# A nanobody on the helical face of a bacterial MPN protein

The surface this nanobody covered was a helical face with greasy side chains at its centre, positive charges toward one end, and loops and strands alongside. It belonged to our target, a bacterial protein of the Mov34/MPN/PAD-1 family. All the structures and binding effects here were computed, and would need confirming at the bench.

The target sequence: MISIPKKIIEKIAEHAKRDYPIEACGYLTGKDGVVSDIIKMTNTDKSNEHFSFDPNEQFQAVKYARSRGESLIAVYHSHPETPARMSKEDIRLANDVNMKYIIYSVKDDDIKCFSIDKDKNVSEVKIAPV

The starting nanobody: QVQLQESGGGLVQAGGSLRLSCAASAASISDYDMGWYRQAPGKERAAAAAAPVGGFIIAADSVKGRFTISRDNAKNTVYLQMNSLKPEDTAVYYCAADDTDINGNKYWGQGTQVTVSS

Structure prediction before any mutation:
């Protein structure tokens, strides 16, 4: 389970709609499965089908979370035209078993959260809006 | 002050693999955000992969899925496993240790040359 403030869920959706049809992406910072803030990131691919981060922006996101006594506990991205589920490419690139993967579908106005184990098995994680 | 020494570079054919090592002394790598940077001929030095404190992993899109950074705290060493090498990976590779503060100091090794032939 991951606890996400309703305002942050709204910010994910707003970011995705603003950048449509480009995939929006970013991080959520928090502690012990409780999200406290959103870090909107630049999709350097500028693509409607995949995203990439600038390593310097990633480093700054890590340092920002650390300055709050927190860590990056989730990564989010949007699917402009497909459902909120992990694609084969999303699964292939998901290498951090401690990270939660959040997908917002602009098409379906739907948000889901996933975890992945070391064998690449995907499980849905409940989002608890707070 | 942490000191860093890279090794493991060399000449390799495209499609091949290399493993770079970065041995640290005078301080523990567990206290630093560790990274591998590269500078190709005529280019600026750019991040390839990084492992901040806390287990988070950063990789540039150009190396994602091919390069893996890892830490061995017992040996005080950071590694870069480079698979499926391409000629565009030819560069001097530098190990870096970054203080965990947002404005902390960065310390560099001397670099090791990686040359990927077609």
């Amino acid at each position: 389970m991951i606890s996400i403030p309703k305002k942050i869920i709204e910010k994910i959706a707003e970011h995705a709609k603003r950048d449509y049809p480009i995939e929006a992406c970013g991080y959520l910072t928090g502690k012990d499965g409780v999200v406290s803030d959103i870090i909107k990131m630049t999709n350097t691919d500028k693509s409607n089908e995949h995203f990439s981060f600038d390593p310097n922006e990633q480093f700054q996101a890590v340092k920002y979370a650390r300055s709050r006594g927190e860590s990056l506990i989730a990564v989010y991205h949007s699917h402009p035209e497909t459902p909120a589920r992990m694609s084969k490419e999303d699964i292939r690139l998901a290498n951090d078993v401690n990270m939660k993967y959040i997908i917002y579908s602009v098409k379906d106005d739907d948000i889901k959260c996933f975890s992945i184990d070391k064998d690449k098995n995907v499980s849905e994680v409940k989002i608890a809006p707070v | 002050q942490v000191q860093l020494q890279e090794s493991g570079g060399g000449l390799v054919q495209a499609g091949g693999s290399l493993r770079l090592s970065c041995a640290a002394s005078a301080a523990s790598i567990s206290d630093y955000d560790m990274g591998w940077y590269r500078q190709a001929p005529g280019k600026e030095r750019a991040a390839a992969a990084a492992a901040p404190v806390g287990g988070f992993i950063i990789a540039a899109d150009s190396v994602k899925g091919r390069f893996t950074i890892s830490r061995d705290n017992a040996k005080n060493t950071v590694y870069l496993q480079m698979n499926s090498l391409k000629p565009e990976d030819t560069a001097v590779y530098y190990c870096a240790a970054d203080d965990t503060d947002i404005n902390g100091n960065k310390y560099w090794g001397q670099g090791t040359q990686v040359t990927v032939s077609s």

Numbering runs sequentially along each chain, with no antibody scheme, and "position" always means the binder. At the start, the binder's CDR2 lay across target residues P55, Q58, F59 and V62, while acids from CDR1 and CDR3 met the target's R66 and K63. Each round modified the best design so far, which I'll call the reference.

## CDR2 and the hydrophobic face

We began with A to P at position 50 and G to D at position 55. Swapped into the reference, the pair severely impaired predicted binding. The binder's A50 had rested on the target's F59, and its G55 had grazed the target's D96. The variant found no reliable pose. Proline may have distorted the backbone, or the new acid may have been repelled by D96.

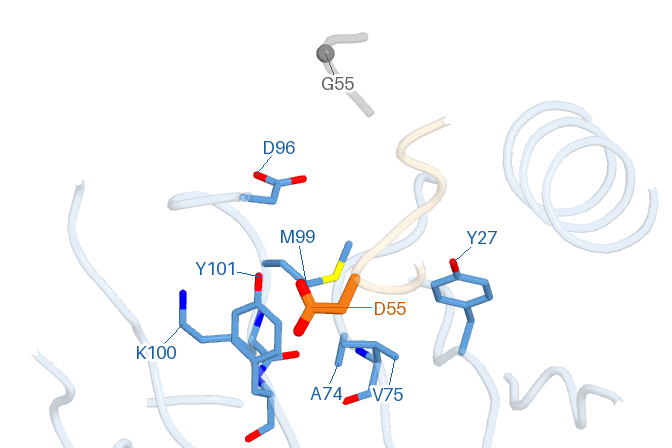
G to D at position 55, overlaid on the earlier pose near target Y27, D96 and M99, with the old side chain gray, the new one orange and the target blue. Here and below, any dashes link polar atoms that lie close in one sampled model; the text follows the consensus of the predictions, so the two can differ.

F to Q at position 56, with T to S at position 100, was predicted to render the binder far less potent. The phenylalanine had nestled among the target's Y27, V62, L72 and M99, and the threonine had leaned on target R66 with a backbone hydrogen bond. No convincing complex remained. Both changes gave up nonpolar surface, a plausible cost, though we couldn't apportion it.

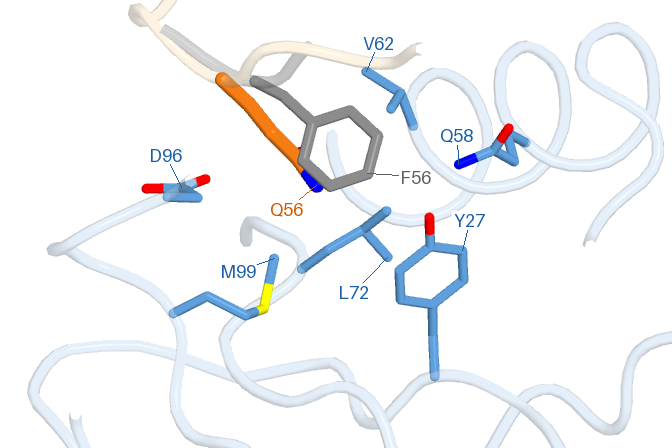
F to Q at position 56, with target Y27, V62, L72 and M99.

Next came I to Y at position 58 and I to E at position 102, and computed affinity fell steeply. The binder's I58 had fitted against target P55, Q58 and F59, whereas I102 only brushed target K63. The variant's placement was uncertain. Tyrosine may have been too bulky, but the glutamate could have contributed too.

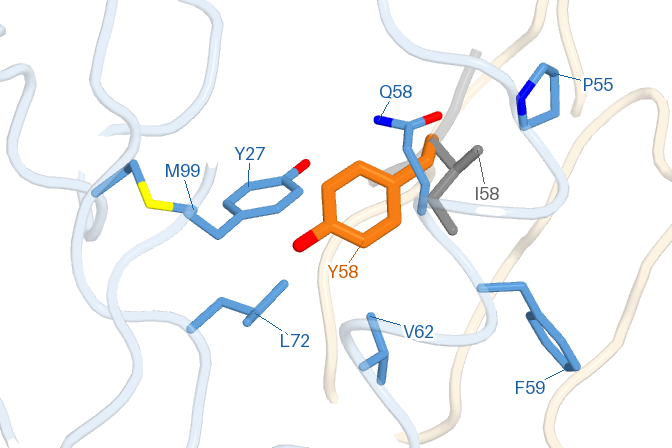
I to Y at position 58, with target P55, Q58 and F59.

On its own, P to E at position 52 badly weakened modelled binding. The proline had sat against the target's V62, and with glutamate the binder had no dependable pose. Presumably a flexible, charged side chain was a poor substitute for a rigid ring on a hydrophobic spot.

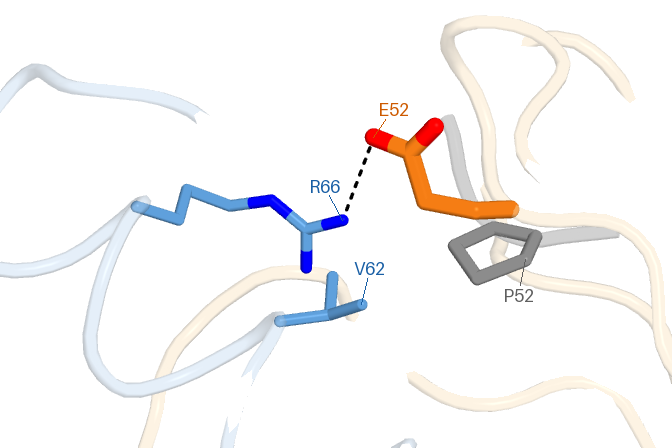
P to E at position 52, with target V62 and R66.

A to V at position 59 was predicted to make the binder more potent, and this design became the reference. The alanine had only skimmed the target's P55 and Q58, and the valine made no lasting contact at all. So the contacts didn't explain the gain.

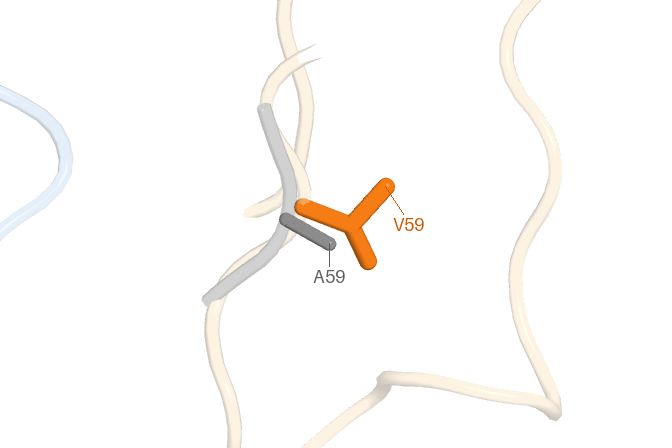
A to V at position 59, with no target residue near enough to draw.

## The basic patch and the neighbouring core

With D to G at position 98 and T to R at position 100, predicted affinity dropped sharply. The binder's D98 had formed a salt bridge with target K63, and glycine offered nothing in its place. Meanwhile, arginine put a positive charge beside target R66, where threonine had packed. Both changes looked electrostatically unfavorable.

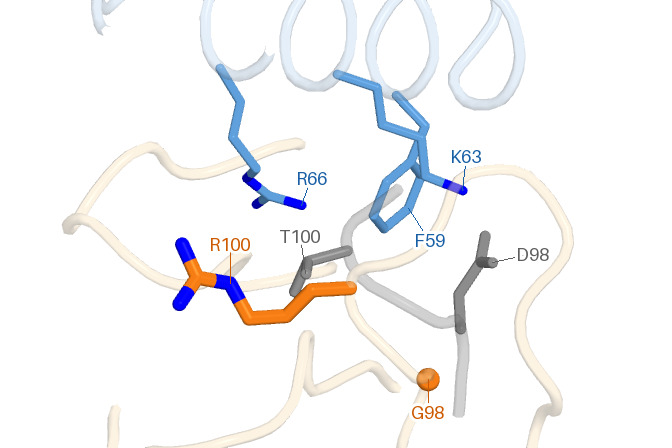
D to G at position 98 and T to R at position 100, with target F59, K63 and R66.

Made alone, D to N at position 98 greatly impaired computed binding. The asparagine touched the target's F59, but the salt bridge to K63 was gone. Since the two side chains are nearly the same size, this pointed to the charge as what mattered.

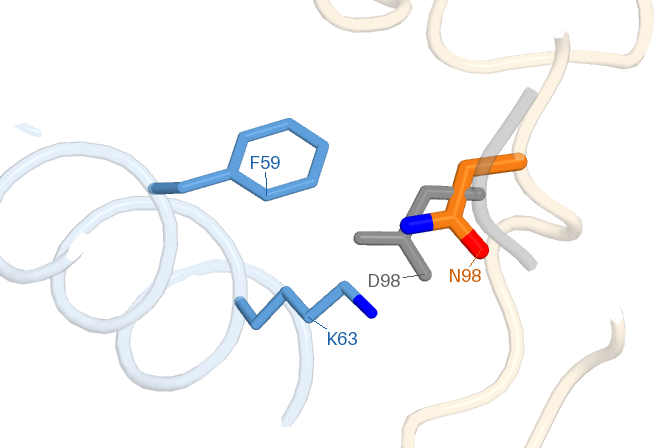
D to N at position 98, with target F59 and K63.

F to M at position 56, with N to D at position 103, left the binder about equally potent in the prediction, so the reference stayed. Methionine kept the phenylalanine's contacts with target Y27, V62 and L72, losing M99, while position 103 had no stable contact either way. A sizeable hydrophobic chain could apparently stand in for the ring.

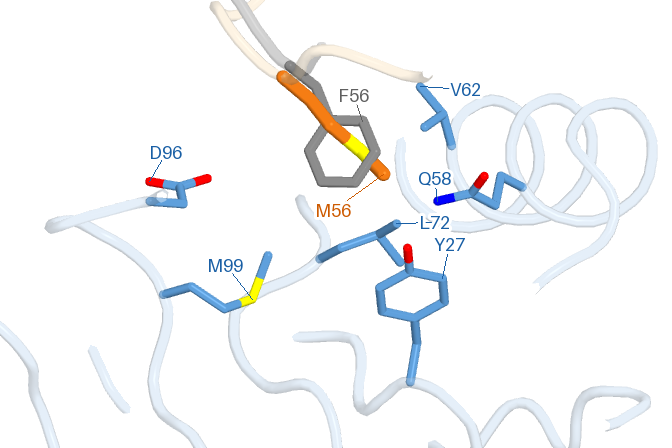
F to M at position 56, with target Y27, V62, L72 and M99.

Then came D to N at position 33, in CDR1, and modelled affinity fell a long way. The amide still lay against target F59, but lost the aspartate's salt bridge to R66. The pose shifted too: the binder's P52 moved from target V62 to Q58 and F59, and its F56 left Y27 and V62. That charge probably helped hold the binder in register.

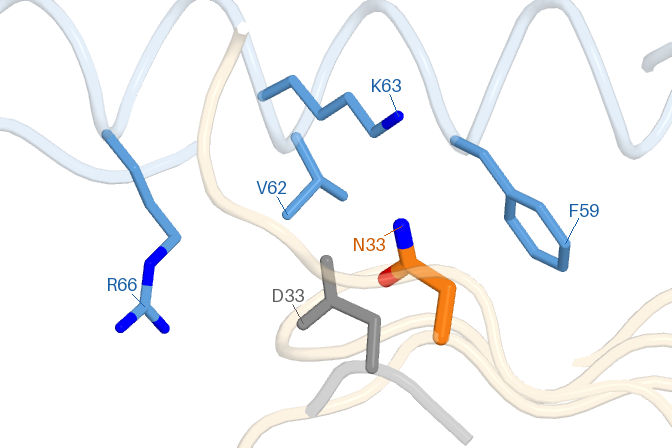
D to N at position 33, with target F59, V62, K63 and R66.

## Around the target's P55 and F59

Introduced together, A to S at position 50 and G to Q at position 104 were very damaging to predicted binding. The alanine had touched target F59, the glycine had no regular partner, and the variant couldn't be docked with confidence. A hydroxyl may have been unwelcome against F59, or CDR3 may have needed glycine's flexibility.

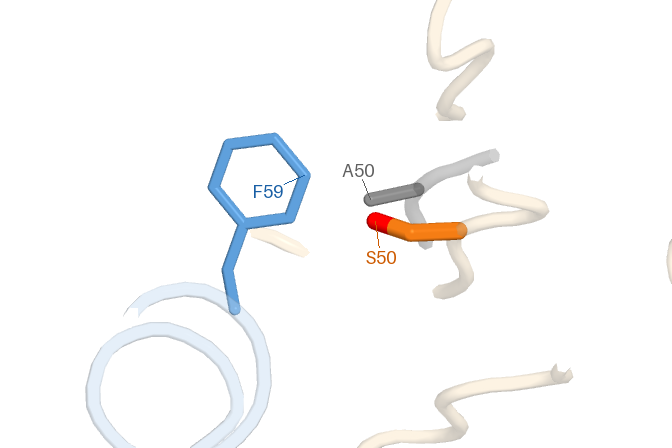
A to S at position 50, with target F59.

I to M at position 58 was expected to leave the binder much less potent. Isoleucine's fit against target P55, Q58 and F59 gave way to no trustworthy pose. Methionine is hydrophobic too, so I read this as a matter of shape: it is longer and lacks the branch near the backbone.

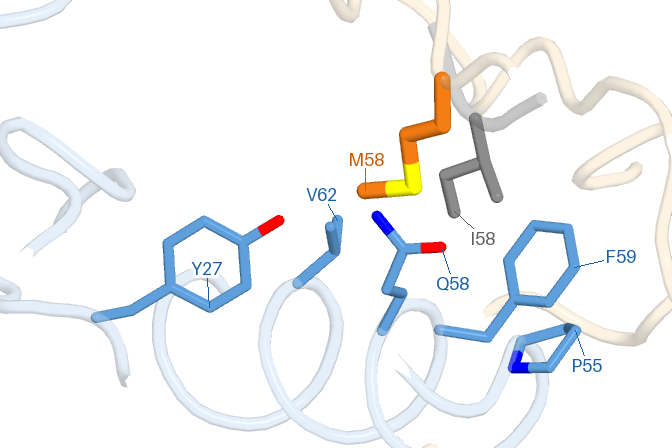
I to M at position 58, with target P55, Q58 and F59.

The binder was next modified through I to V at position 58 and D to E at position 98, and its predicted affinity rose. Both changes entered the reference. Valine kept target P55 and Q58 and traded F59 for F53, while glutamate preserved the bridge to K63.

The pose shifted, with the binder's A50 gaining target P55, its P52 gaining Q58 and F59, and its F56 leaving Y27, V62 and L72. A shorter branched residue and a longer acid may have let the binder settle differently, but neither was tested alone.

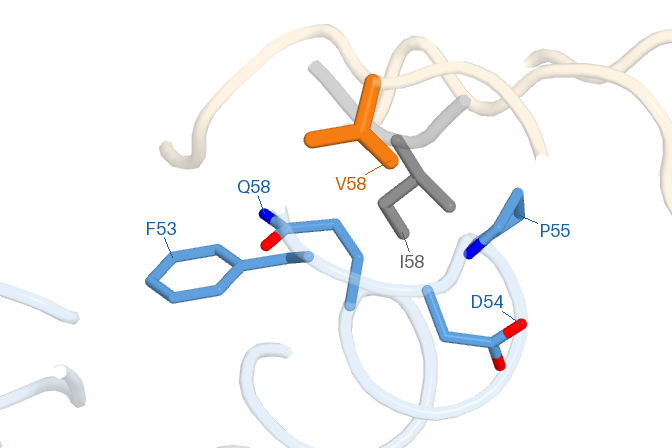
I to V at position 58, with the old binder overlaid on the new pose beside target F53, P55 and Q58.

## The rim and the hydrophobic pocket

Swapping I to L at position 102 did not appreciably alter computed binding, and it wasn't kept. Isoleucine had been grazing target R66, and leucine lay against S67 instead. This edge site seemed indifferent to the choice between the isomers.

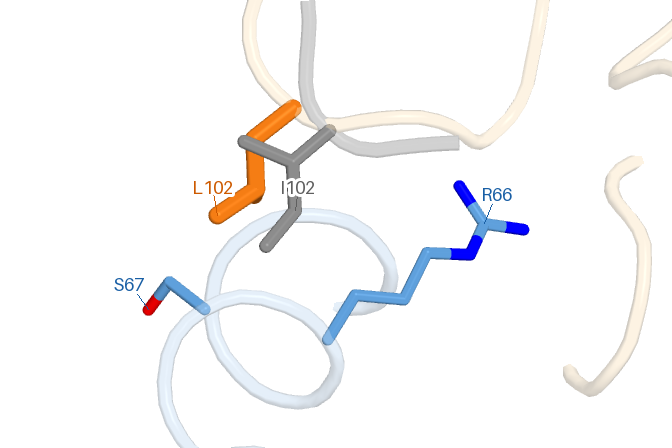
I to L at position 102, with target R66 and S67.

F to Y at position 56, with T to V at position 100, was predicted to make the binder more potent, giving us a new reference. The phenylalanine had by then been lying among target F51, F53, V75 and Y101, with backbone hydrogen bonds to Y27 and Q58. Tyrosine kept the Q58 bond and occupied the pocket of V62, L72 and M99. Valine, shaped like threonine, still packed on target R66 and added a backbone hydrogen bond to it.

In the framework, the binder's Y37 and D61 gained hydrogen bonds to target N56 and S52, respectively, though its K64 lost a salt bridge to D45. Perhaps tyrosine's hydroxyl favored the new seating, but the credit belonged to the pair.

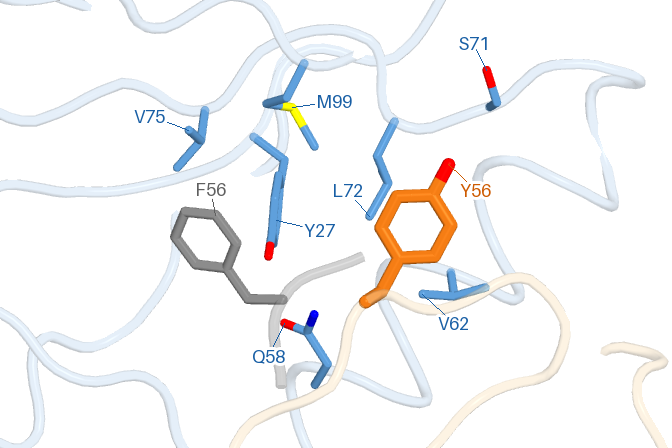
F to Y at position 56, with target Y27, Q58, V62, L72 and M99.

With Y to F at position 56 and I to S at position 102, modelled affinity fell. The ring left target V62 and L72 for F53 and V75, and the binder's Y37 lost its bond to target N56. This partial reversal supported a role for the hydroxyl. However, serine also gave up isoleucine's packing on target K63, so the cause remained ambiguous.

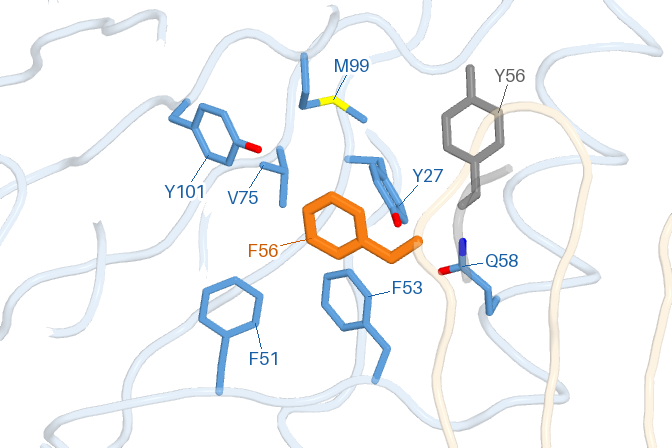
Y to F at position 56, with target F53, Q58, V75 and M99.

## Along the helix, from R66 to P55

Put into the reference, V to E at position 53 and D to R at position 101 strongly impaired predicted binding. Position 53 kept its backbone hydrogen bond to target R66, but the arginine lost the aspartate's glancing contact with K63. The binder's E98 also came off target F59, and V100 lost its bond to R66. A positive charge near this basic patch may have unsettled CDR3, although the glutamate couldn't be excluded.

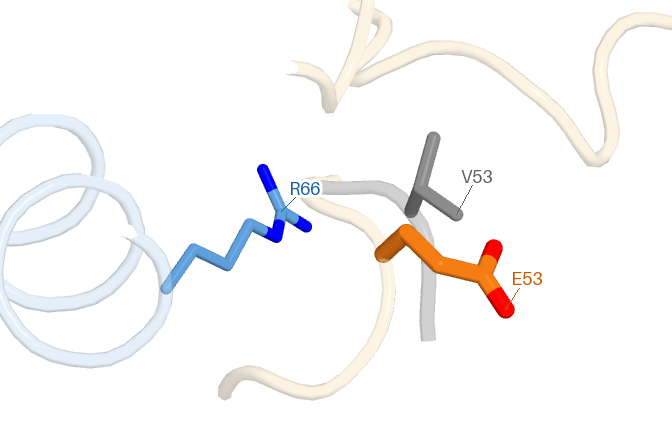
V to E at position 53, with target R66.

Y to G at position 56, with D to L at position 101, was computed to render the binder far less potent. Tyrosine had filled the space by target V62, L72 and M99, and aspartate had just reached K63. No credible pose survived. Emptying the pocket was a likely cause, though an acid was lost as well.

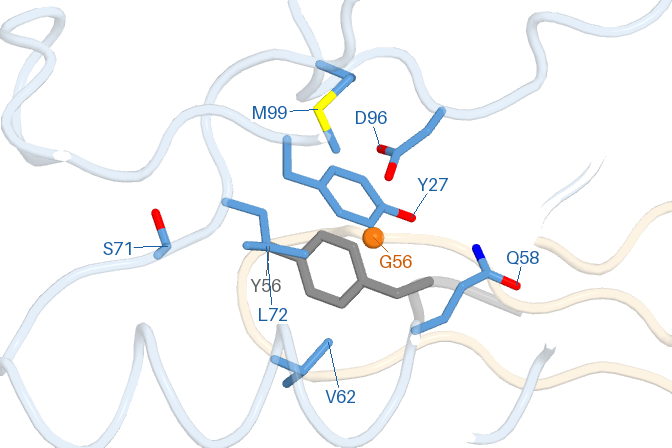
Y to G at position 56, with target Q58, V62, L72 and M99.

With A to W at position 50, predicted affinity plunged. The alanine had been tucked against target P55 and F59, and the tryptophan variant had no well-defined pose. There was probably no room for so large a ring.

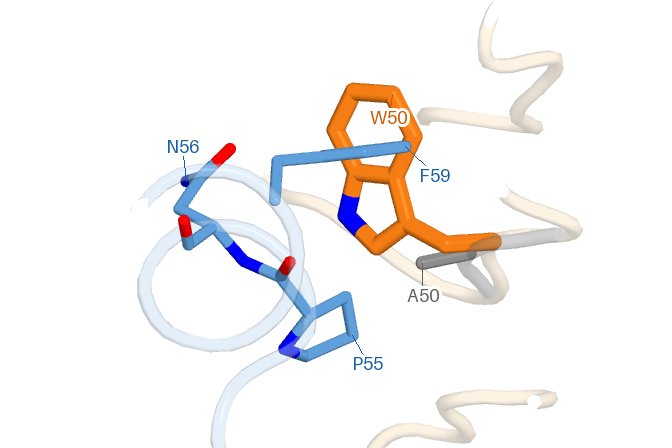
A to W at position 50, overlaid on the earlier pose beside target P55, N56 and F59.

## The interface as a whole

The best design carried F to Y at position 56, I to V at position 58, A to V at position 59, D to E at position 98 and T to V at position 100. It was predicted to bind far better than the start, with a confidently modelled interface.

Its sequence: QVQLQESGGGLVQAGGSLRLSCAASAASISDYDMGWYRQAPGKERAAAAAAPVGGYIVVADSVKGRFTISRDNAKNTVYLQMNSLKPEDTAVYYCAAEDVDINGNKYWGQGTQVTVSS

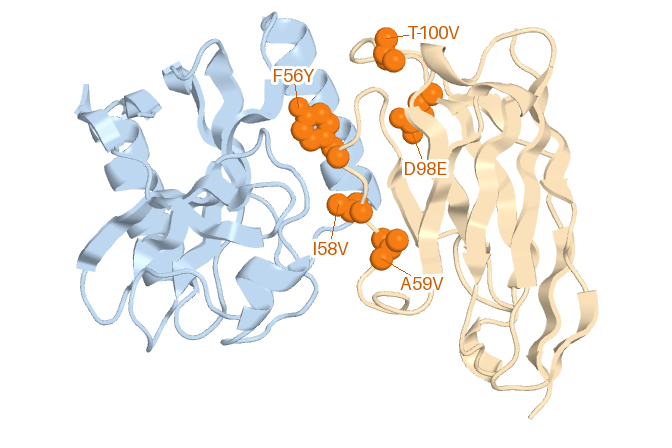
The whole final complex, with the target pale blue, the binder pale orange and side chains that differ from the start as orange spheres.

So what did this target want? Against its face of P55, F59 and V62, the predictions favored compact nonpolar residues: alanine at position 50, proline at 52, and a short, branched side chain at 58. Its pocket of V62, L72 and M99 suited a large, mostly hydrophobic residue at position 56, with tyrosine in the best design. Valine at 59 helped for reasons the contacts left open.

At the basic patch, the predictions favored acids at positions 33 and 98, paired with target R66 and K63, and threonine or valine at 100. They argued against neutralizing those acids, bringing arginine near that patch, emptying the pocket, or putting bulk or polarity against the close-fitting hydrophobic face.